The target was the type II toxin-antitoxin system YafO family toxin from Glaesserella parasuis.

Target sequence: MVEIYLSPFVIMTDGLAKLINDLMLLEQSMGHFRPDTIGNWGAFEENPRAMLALVKKVHVAVSNEDFERWKKKTGQNRKSDNYLIYTKHELEENTFLILDFITPDAHQKIKSKLSDIVLFAEIFQNCHSAKIAEHFRRFEEIK

Starting nanobody, numbered sequentially along the chain: EVQLVESGGGVVQPGGSLRLSCVASRITFSQSVFAWYRQTPGNQRDWLATIFVTGATEYADSVKGRFTVSRDNAKNTVYLQMNSLRPEDTALYYCRDFNSRYWGQGTLVTVSS

Here is the predicted structure of the unmutated complex.
Amino acid sequence: MVEIYLSPFVIMTDGLAKLINDLMLLEQSMGHFRPDTIGNWGAFEENPRAMLALVKKVHVAVSNEDFERWKKKTGQNRKSDNYLIYTKHELEENTFLILDFITPDAHQKIKSKLSDIVLFAEIFQNCHSAKIAEHFRRFEEIK
Amino acid sequence: EVQLVESGGGVVQPGGSLRLSCVASRITFSQSVFAWYRQTPGNQRDWLATIFVTGATEYADSVKGRFTVSRDNAKNTVYLQMNSLRPEDTALYYCRDFNSRYWGQGTLVTVSS
Repeated sequence: MVEIYLSPFVIMTDGLAKLINDLMLLEQSMGHFRPDTIGNWGAFEENPRAMLALVKKVHVAVSNEDFERWKKKTGQNRKSDNYLIYTKHELEENTFLILDFITPDAHQKIKSKLSDIVLFAEIFQNCHSAKIAEHFRRFEEIK
Repeated sequence: EVQLVESGGGVVQPGGSLRLSCVASRITFSQSVFAWYRQTPGNQRDWLATIFVTGATEYADSVKGRFTVSRDNAKNTVYLQMNSLRPEDTALYYCRDFNSRYWGQGTLVTVSS
């Protein structure tokens, strides 16, 4: 069973709820299953704190223009300026925190946001499951 | 536009106590996550404590056991109780609303003989 929590930066929409579900398909398949909305999948390798807190990002397609650019591209070549940023708990099985959804211009906007994102990822990673629910809202929008 | 106003800073002797306040407006206070940070000249702002919507708290190791963050939703106010103050606690103290990412303007704390 997958448990998904939300940071204070996340503003839910139907579109974001679908992206979160698609991200779980990618994560649960260990990358073998990449939905059409999900592209480049990676980490913030130049930020040691982000790496230690297991912060990852996926590029996502949200606009018709994004999908058009991606038609002739696959996997890691599918890049966009829309980032879905998350972390998987290292010790609590199948437990995730959605840290931020940055659109548009994510490449530039991430520079001023990353330190906050990492702080909440660190808090999350240091919590046991009961404490996680005290800090973060549960993702409850299931389709 | 979100507005955060810190107060309660001042000069205090080592070992003393101060209580800082942060009054927030133009936000849904009861649904916001707040933090305290501090900054010394030439350095980045250091995270000190976070208080969540539920009232749960987390602290940086450097202040754990000496500082206590609390909130009063009826007064739209976040507090930082600072005990056993040391000269290295001298800094400009900031309140932050994580939901909006806005900062206050800061209140100065000086710990000196």

All structures and effects on binding described here were computed, not measured.

## Mutant 1: T54N and T57G

With T54N and T57G in the binder's CDR2, predicted binding was improved. N54 kept the threonine's hydrogen bond to the backbone of target E134 but lost its packing against that residue. T57 had grazed target H135, whereas G57 lay just within reach of K131. Elsewhere, binder W47 gained contact with target I123, and binder F98 lost contact with target P8. This pair alone could not show which edit helped. Both were carried into the new incumbent.

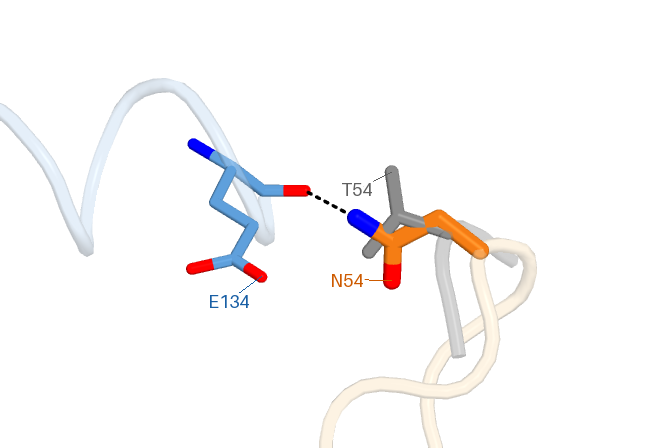
Binder edit T54N beside target E134, with the old side chain in gray, the new one in orange and the target in blue. Each close-up shows one of several predicted models, with close polar atoms joined by dashes; the description keeps to bonds found in a majority of the models.

## Mutant 2: T50Y and A56K

The CDR2 edits T50Y and A56K ranked far worse than the incumbent. T50 had rested against target F120 and A56 against target E134, but the mutant could not be placed reliably. Either larger side chain may have crowded the interface, even though lysine could in principle pair with E134. Neither was kept.

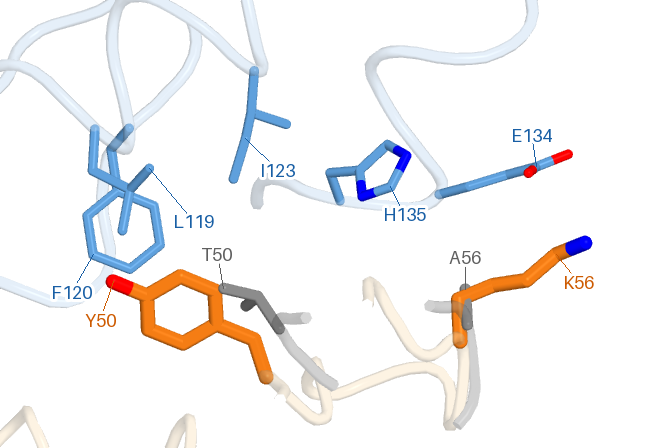
Binder edits T50Y and A56K near target L119, F120, I123, E134 and H135.

## Mutant 3: F52L and G57T

Combining F52L with G57T in CDR2 gave a design expected to be a much weaker binder. F52 had nestled among target F120, I123, H135 and F136, a largely aromatic patch that leucine might fill poorly. G57T restored the starting threonine where glycine had only brushed target K131. No dependable complex emerged to separate the two effects, and the incumbent stayed.

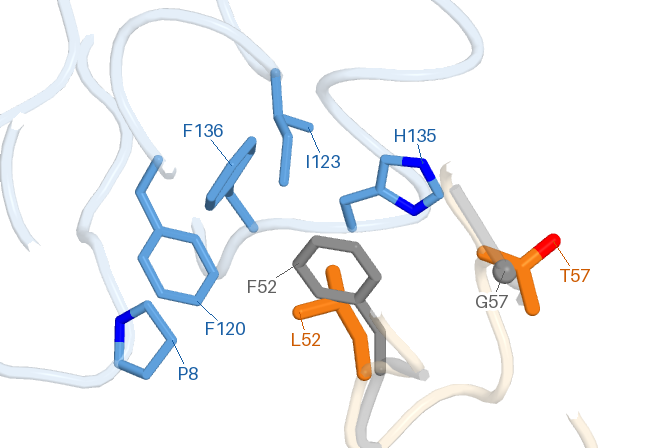
Binder edits F52L and G57T, laid onto the incumbent's pose, with target P8, F120, I123, H135 and F136.

## Mutant 4: V33R and R101E

The mutant carrying V33R in CDR1 and R101E in CDR3 underperformed heavily in silico. V33 had made nonpolar contacts with target P8 and F120. R101 had lain along target F9 and K113 and formed a salt bridge with D116, despite the nearby positive charge of K113. A charge against nonpolar surface and an acid facing D116 were both plausible liabilities, but the mutant's pose was too uncertain to tell. It was dropped.

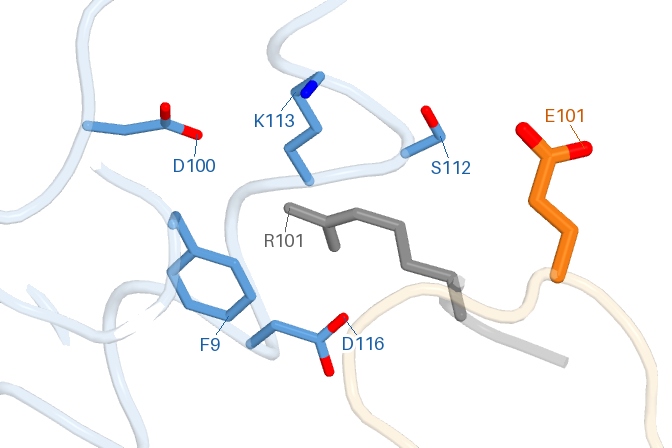
Binder edit R101E, laid onto the incumbent's pose, with target F9, D100, S112, K113 and D116.

## Mutant 5: F52L and R101Y

F52L together with R101Y was far inferior by the score, and the incumbent remained. Leucine removed the binder's ring from the patch around target F120 and F136. Tyrosine might have retained packing against target F9, but could not reproduce the arginine's salt bridge to D116. With no trustworthy pose, either loss could have been responsible.

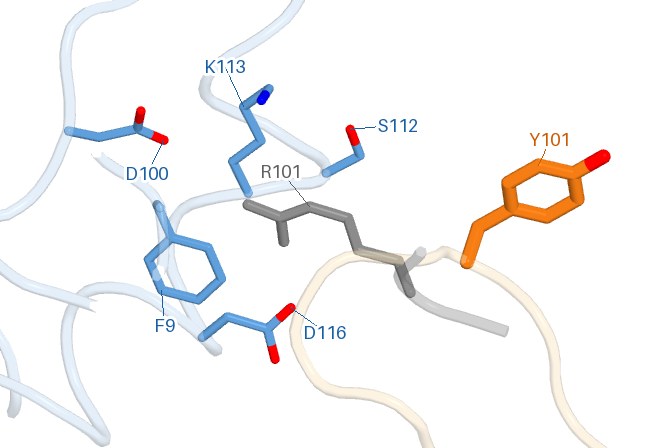
Binder edit R101Y, laid onto the incumbent's pose, near target F9, D100, S112, K113 and D116.

## Mutant 6: F52M

F52M alone sharply reduced predicted binding and was discarded. The contacts of binder F52 with target F120, I123, H135 and F136 gave way to an unresolved binding mode. Methionine is hydrophobic and similar in size, so the result suggested that this patch needed the flat, rigid shape of a ring as well as a nonpolar surface.

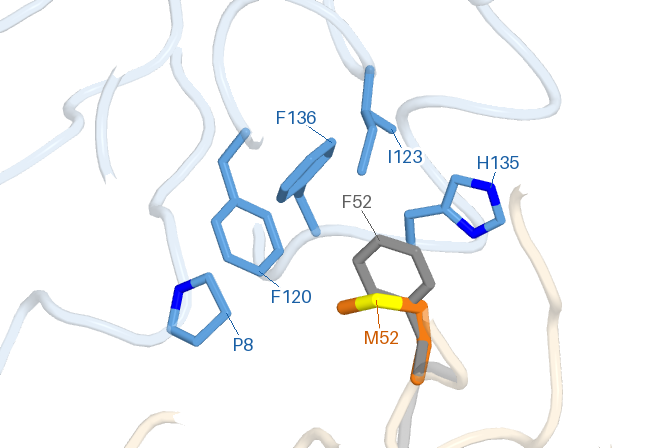
Binder edit F52M, laid onto the incumbent's pose, among target P8, F120, I123, H135 and F136.

## Mutant 7: E58L

The single CDR2 edit E58L ranked much worse. Binder E58 had leaned on target I123 and H135, hydrogen-bonded to H135 and formed a salt bridge with K131. Leucine could offer packing but neither polar interaction, which may explain why the mutant found no convincing placement. The glutamate stayed.

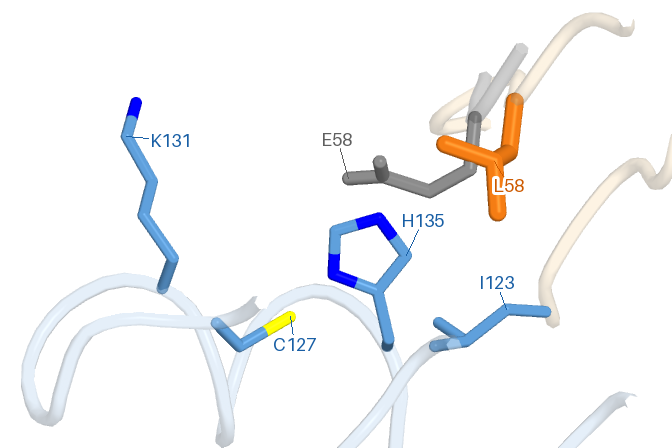
Binder edit E58L beside target I123, C127, K131 and H135.

## Mutant 8: N54T

The reversion N54T outperformed the incumbent in silico and replaced it. Threonine regained packing against target E134, although the asparagine's backbone hydrogen bond was not seen in this model, and binder W47 lost contact with target I123. The branched side chain may have fitted E134 more snugly. This design differed from the start only by T57G, so the earlier gain could be traced to the glycine. Its faint contact did not explain the benefit, though extra backbone freedom was a possibility.

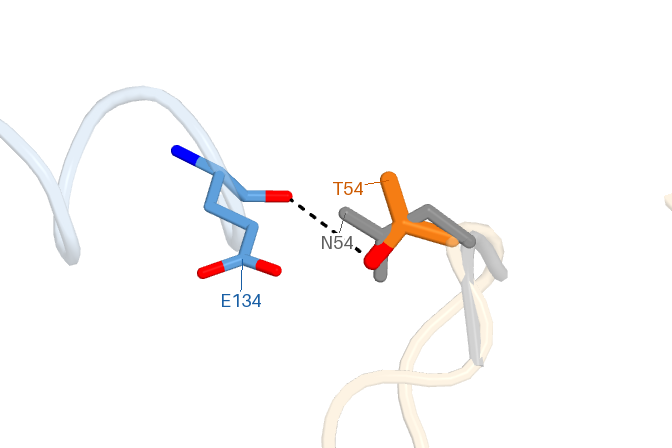
Binder edit N54T next to target E134.

## Mutant 9: E58P

With E58P, predicted binding was greatly reduced and no reliable pose remained. Like leucine, proline lacked the carboxylate that had engaged target K131 and H135. It could also have distorted the binder's backbone at the end of CDR2. The incumbent was retained.

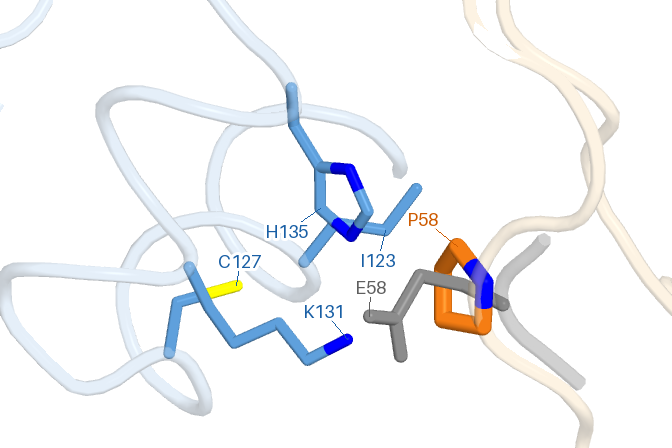
Binder edit E58P near target I123, C127, K131 and H135.

## Mutant 10: F52L and N99S

Pairing F52L with N99S in CDR3 ranked far below the incumbent and was not pursued. Binder N99 had only skimmed target P8, whereas F52 had been surrounded by target F120, I123, H135 and F136. Given the F52M result, losing the ring was the likelier cause, but the mutant's placement was uncertain and N99S was never tested alone.

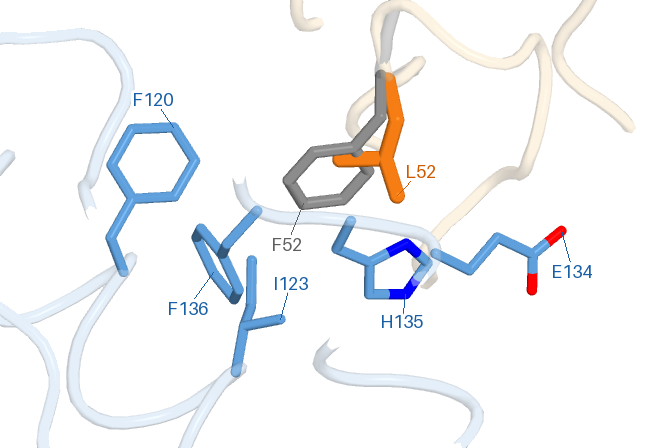
Binder edit F52L, laid onto the incumbent's pose, with target F120, I123, E134, H135 and F136.

## Mutant 11: E58D and R101S

E58D plus R101S was expected to be a far weaker binder, and neither edit was kept. Aspartate preserved the charge but may have been too short to reach target K131 and H135. Serine could replace neither the arginine's packing against target F9 and K113 nor its salt bridge, which in this incumbent went to target D100. The complex was too poorly defined to apportion the loss.

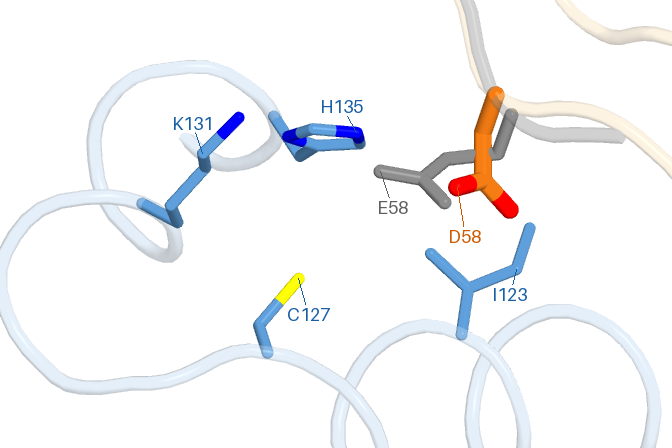
Binder edit E58D with target I123, C127, K131 and H135.

## Mutant 12: F52I and R101D

The combination of F52I and R101D underperformed by a wide margin, leaving the incumbent in place. Isoleucine put a branched aliphatic group where a ring had met target F120 and F136. Aspartate put a negative charge where arginine had paired with target D100. Either could have accounted for the lack of a credible pose.

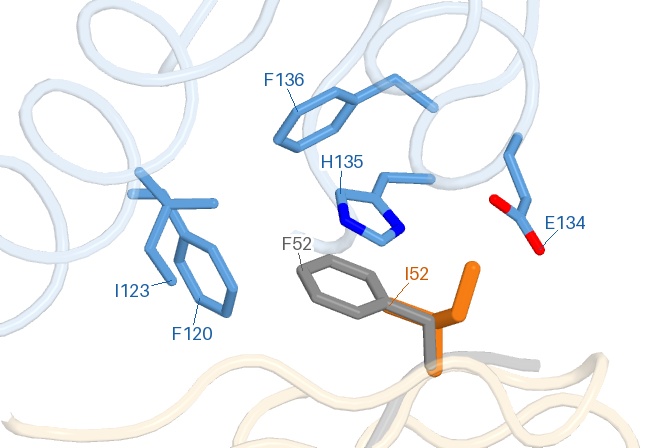
Binder edit F52I, laid onto the incumbent's pose, among target F120, I123, E134, H135 and F136.

## Mutant 13: E58Q and F98A

E58Q with F98A in CDR3 proved much inferior by the score and was set aside. Glutamine could still hydrogen-bond, but had no charge to offer target K131. Alanine removed most of a side chain that had covered target F9, D116, L119 and F120, possibly leaving a gap. The mutant did not dock convincingly, and neither effect was isolated.

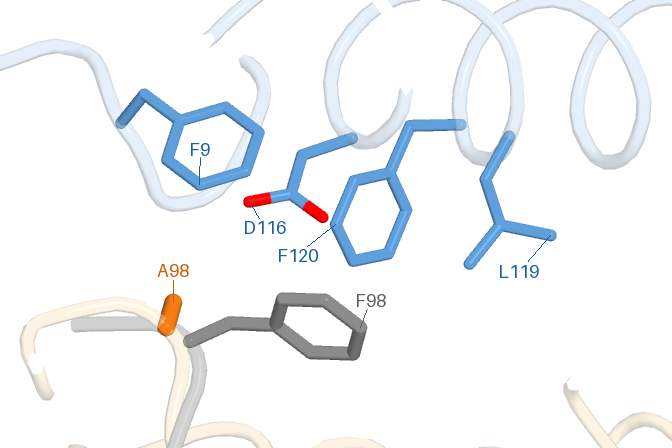
Binder edit F98A, laid onto the incumbent's pose, with target F9, D116, L119 and F120.

## Mutant 14: T54D and R101T

Predicted binding was strongly reduced by T54D and R101T together, so both were dropped. T54 had sat against target E134, which an aspartate might repel. Threonine at binder position 101 lacked the length and charge to bridge to target D100. Both explanations remained tentative because the pose was unreliable.

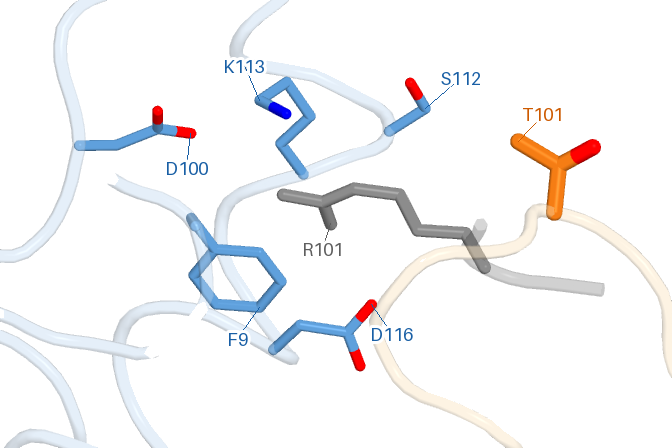
Binder edit R101T near target F9, D100, S112, K113 and D116.

## Mutant 15: V33Y

The CDR1 edit V33Y ranked worse than the incumbent. Tyrosine kept the valine's contacts with target P8 and F120 and added a hydrogen bond to the backbone of H135, but binder A56 lost contact with target E134. The larger ring may have nudged CDR2 away, outweighing the new bond. Valine was retained.

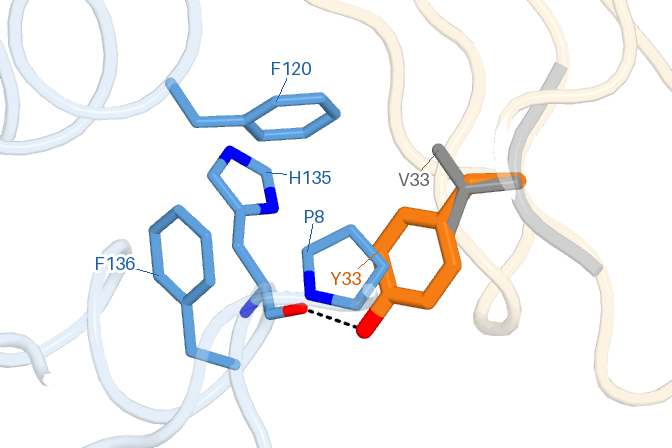
Binder edit V33Y with target P8, F120, H135 and F136.

## Mutant 16: S32H and F98I

S32H in CDR1 with F98I in CDR3 was superior by the score and became the incumbent. Neither residue at binder position 32 made steady contact with the target. I98 kept the phenylalanine's contacts with target F9 and F120, gave up D116 and L119, and picked up P8. A compact hydrophobic side chain may have suited this surface better, but an indirect contribution from H32 could not be excluded.

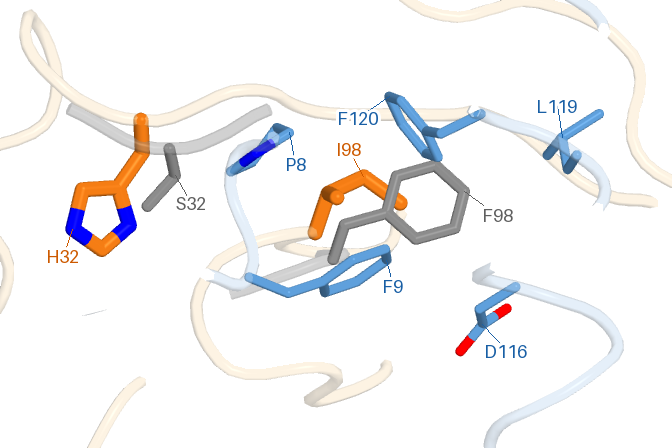
Binder edits F98I and S32H, shown with target P8, F9, D116, L119 and F120.

## The resulting design

Mutant 16 was the best design overall. It carried S32H, T57G and F98I, ranked far better than the start and had a confidently predicted interface.

Final sequence: EVQLVESGGGVVQPGGSLRLSCVASRITFSQHVFAWYRQTPGNQRDWLATIFVTGAGEYADSVKGRFTVSRDNAKNTVYLQMNSLRPEDTALYYCRDINSRYWGQGTLVTVSS

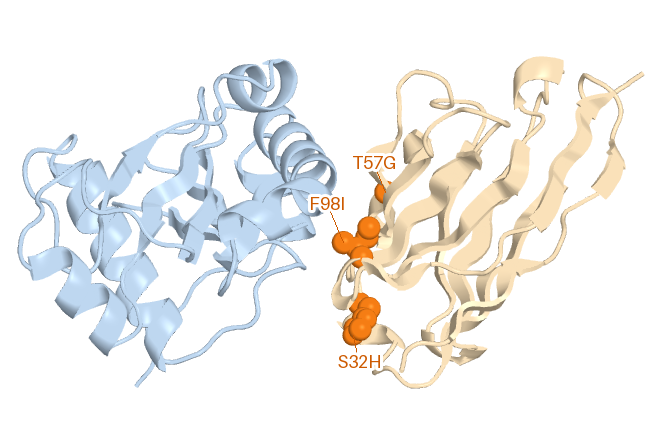
The final complex, with the target in pale blue, the binder in pale orange and side chains differing from the start as orange spheres.

## What the predictions favored

The predictions favored a hydrophobic center, with binder F52 against target F120, I123, H135 and F136. Every mutant lacking that ring ranked far worse. Around it, binder V33 and I98 covered target P8 and F120, I98 also met F9, and binder T50 and W47 met target F120 and L119, respectively. Compact side chains were preferred at binder position 33 and, less certainly, 98.

At one edge, the models favored binder E58 hydrogen-bonding to target H135, with K131 sometimes in reach. T54 and A56 rested against target E134, with T54 bonding to its backbone in the final model, and glycine was preferred to threonine at binder position 57. At the other edge, binder R96 paired with target D116, and R101 with D100 and D116. R96 was never varied, and R101 only alongside other edits, although all those mutants ranked far worse.

The clearest things to avoid were a nonaromatic residue at binder position 52, a nonpolar one at 58 and tyrosine at 33. Paired edits also cautioned against bulk at 50 or 56, charge at 33, an acid at 54, alanine at 98 and loss of the arginine at 101.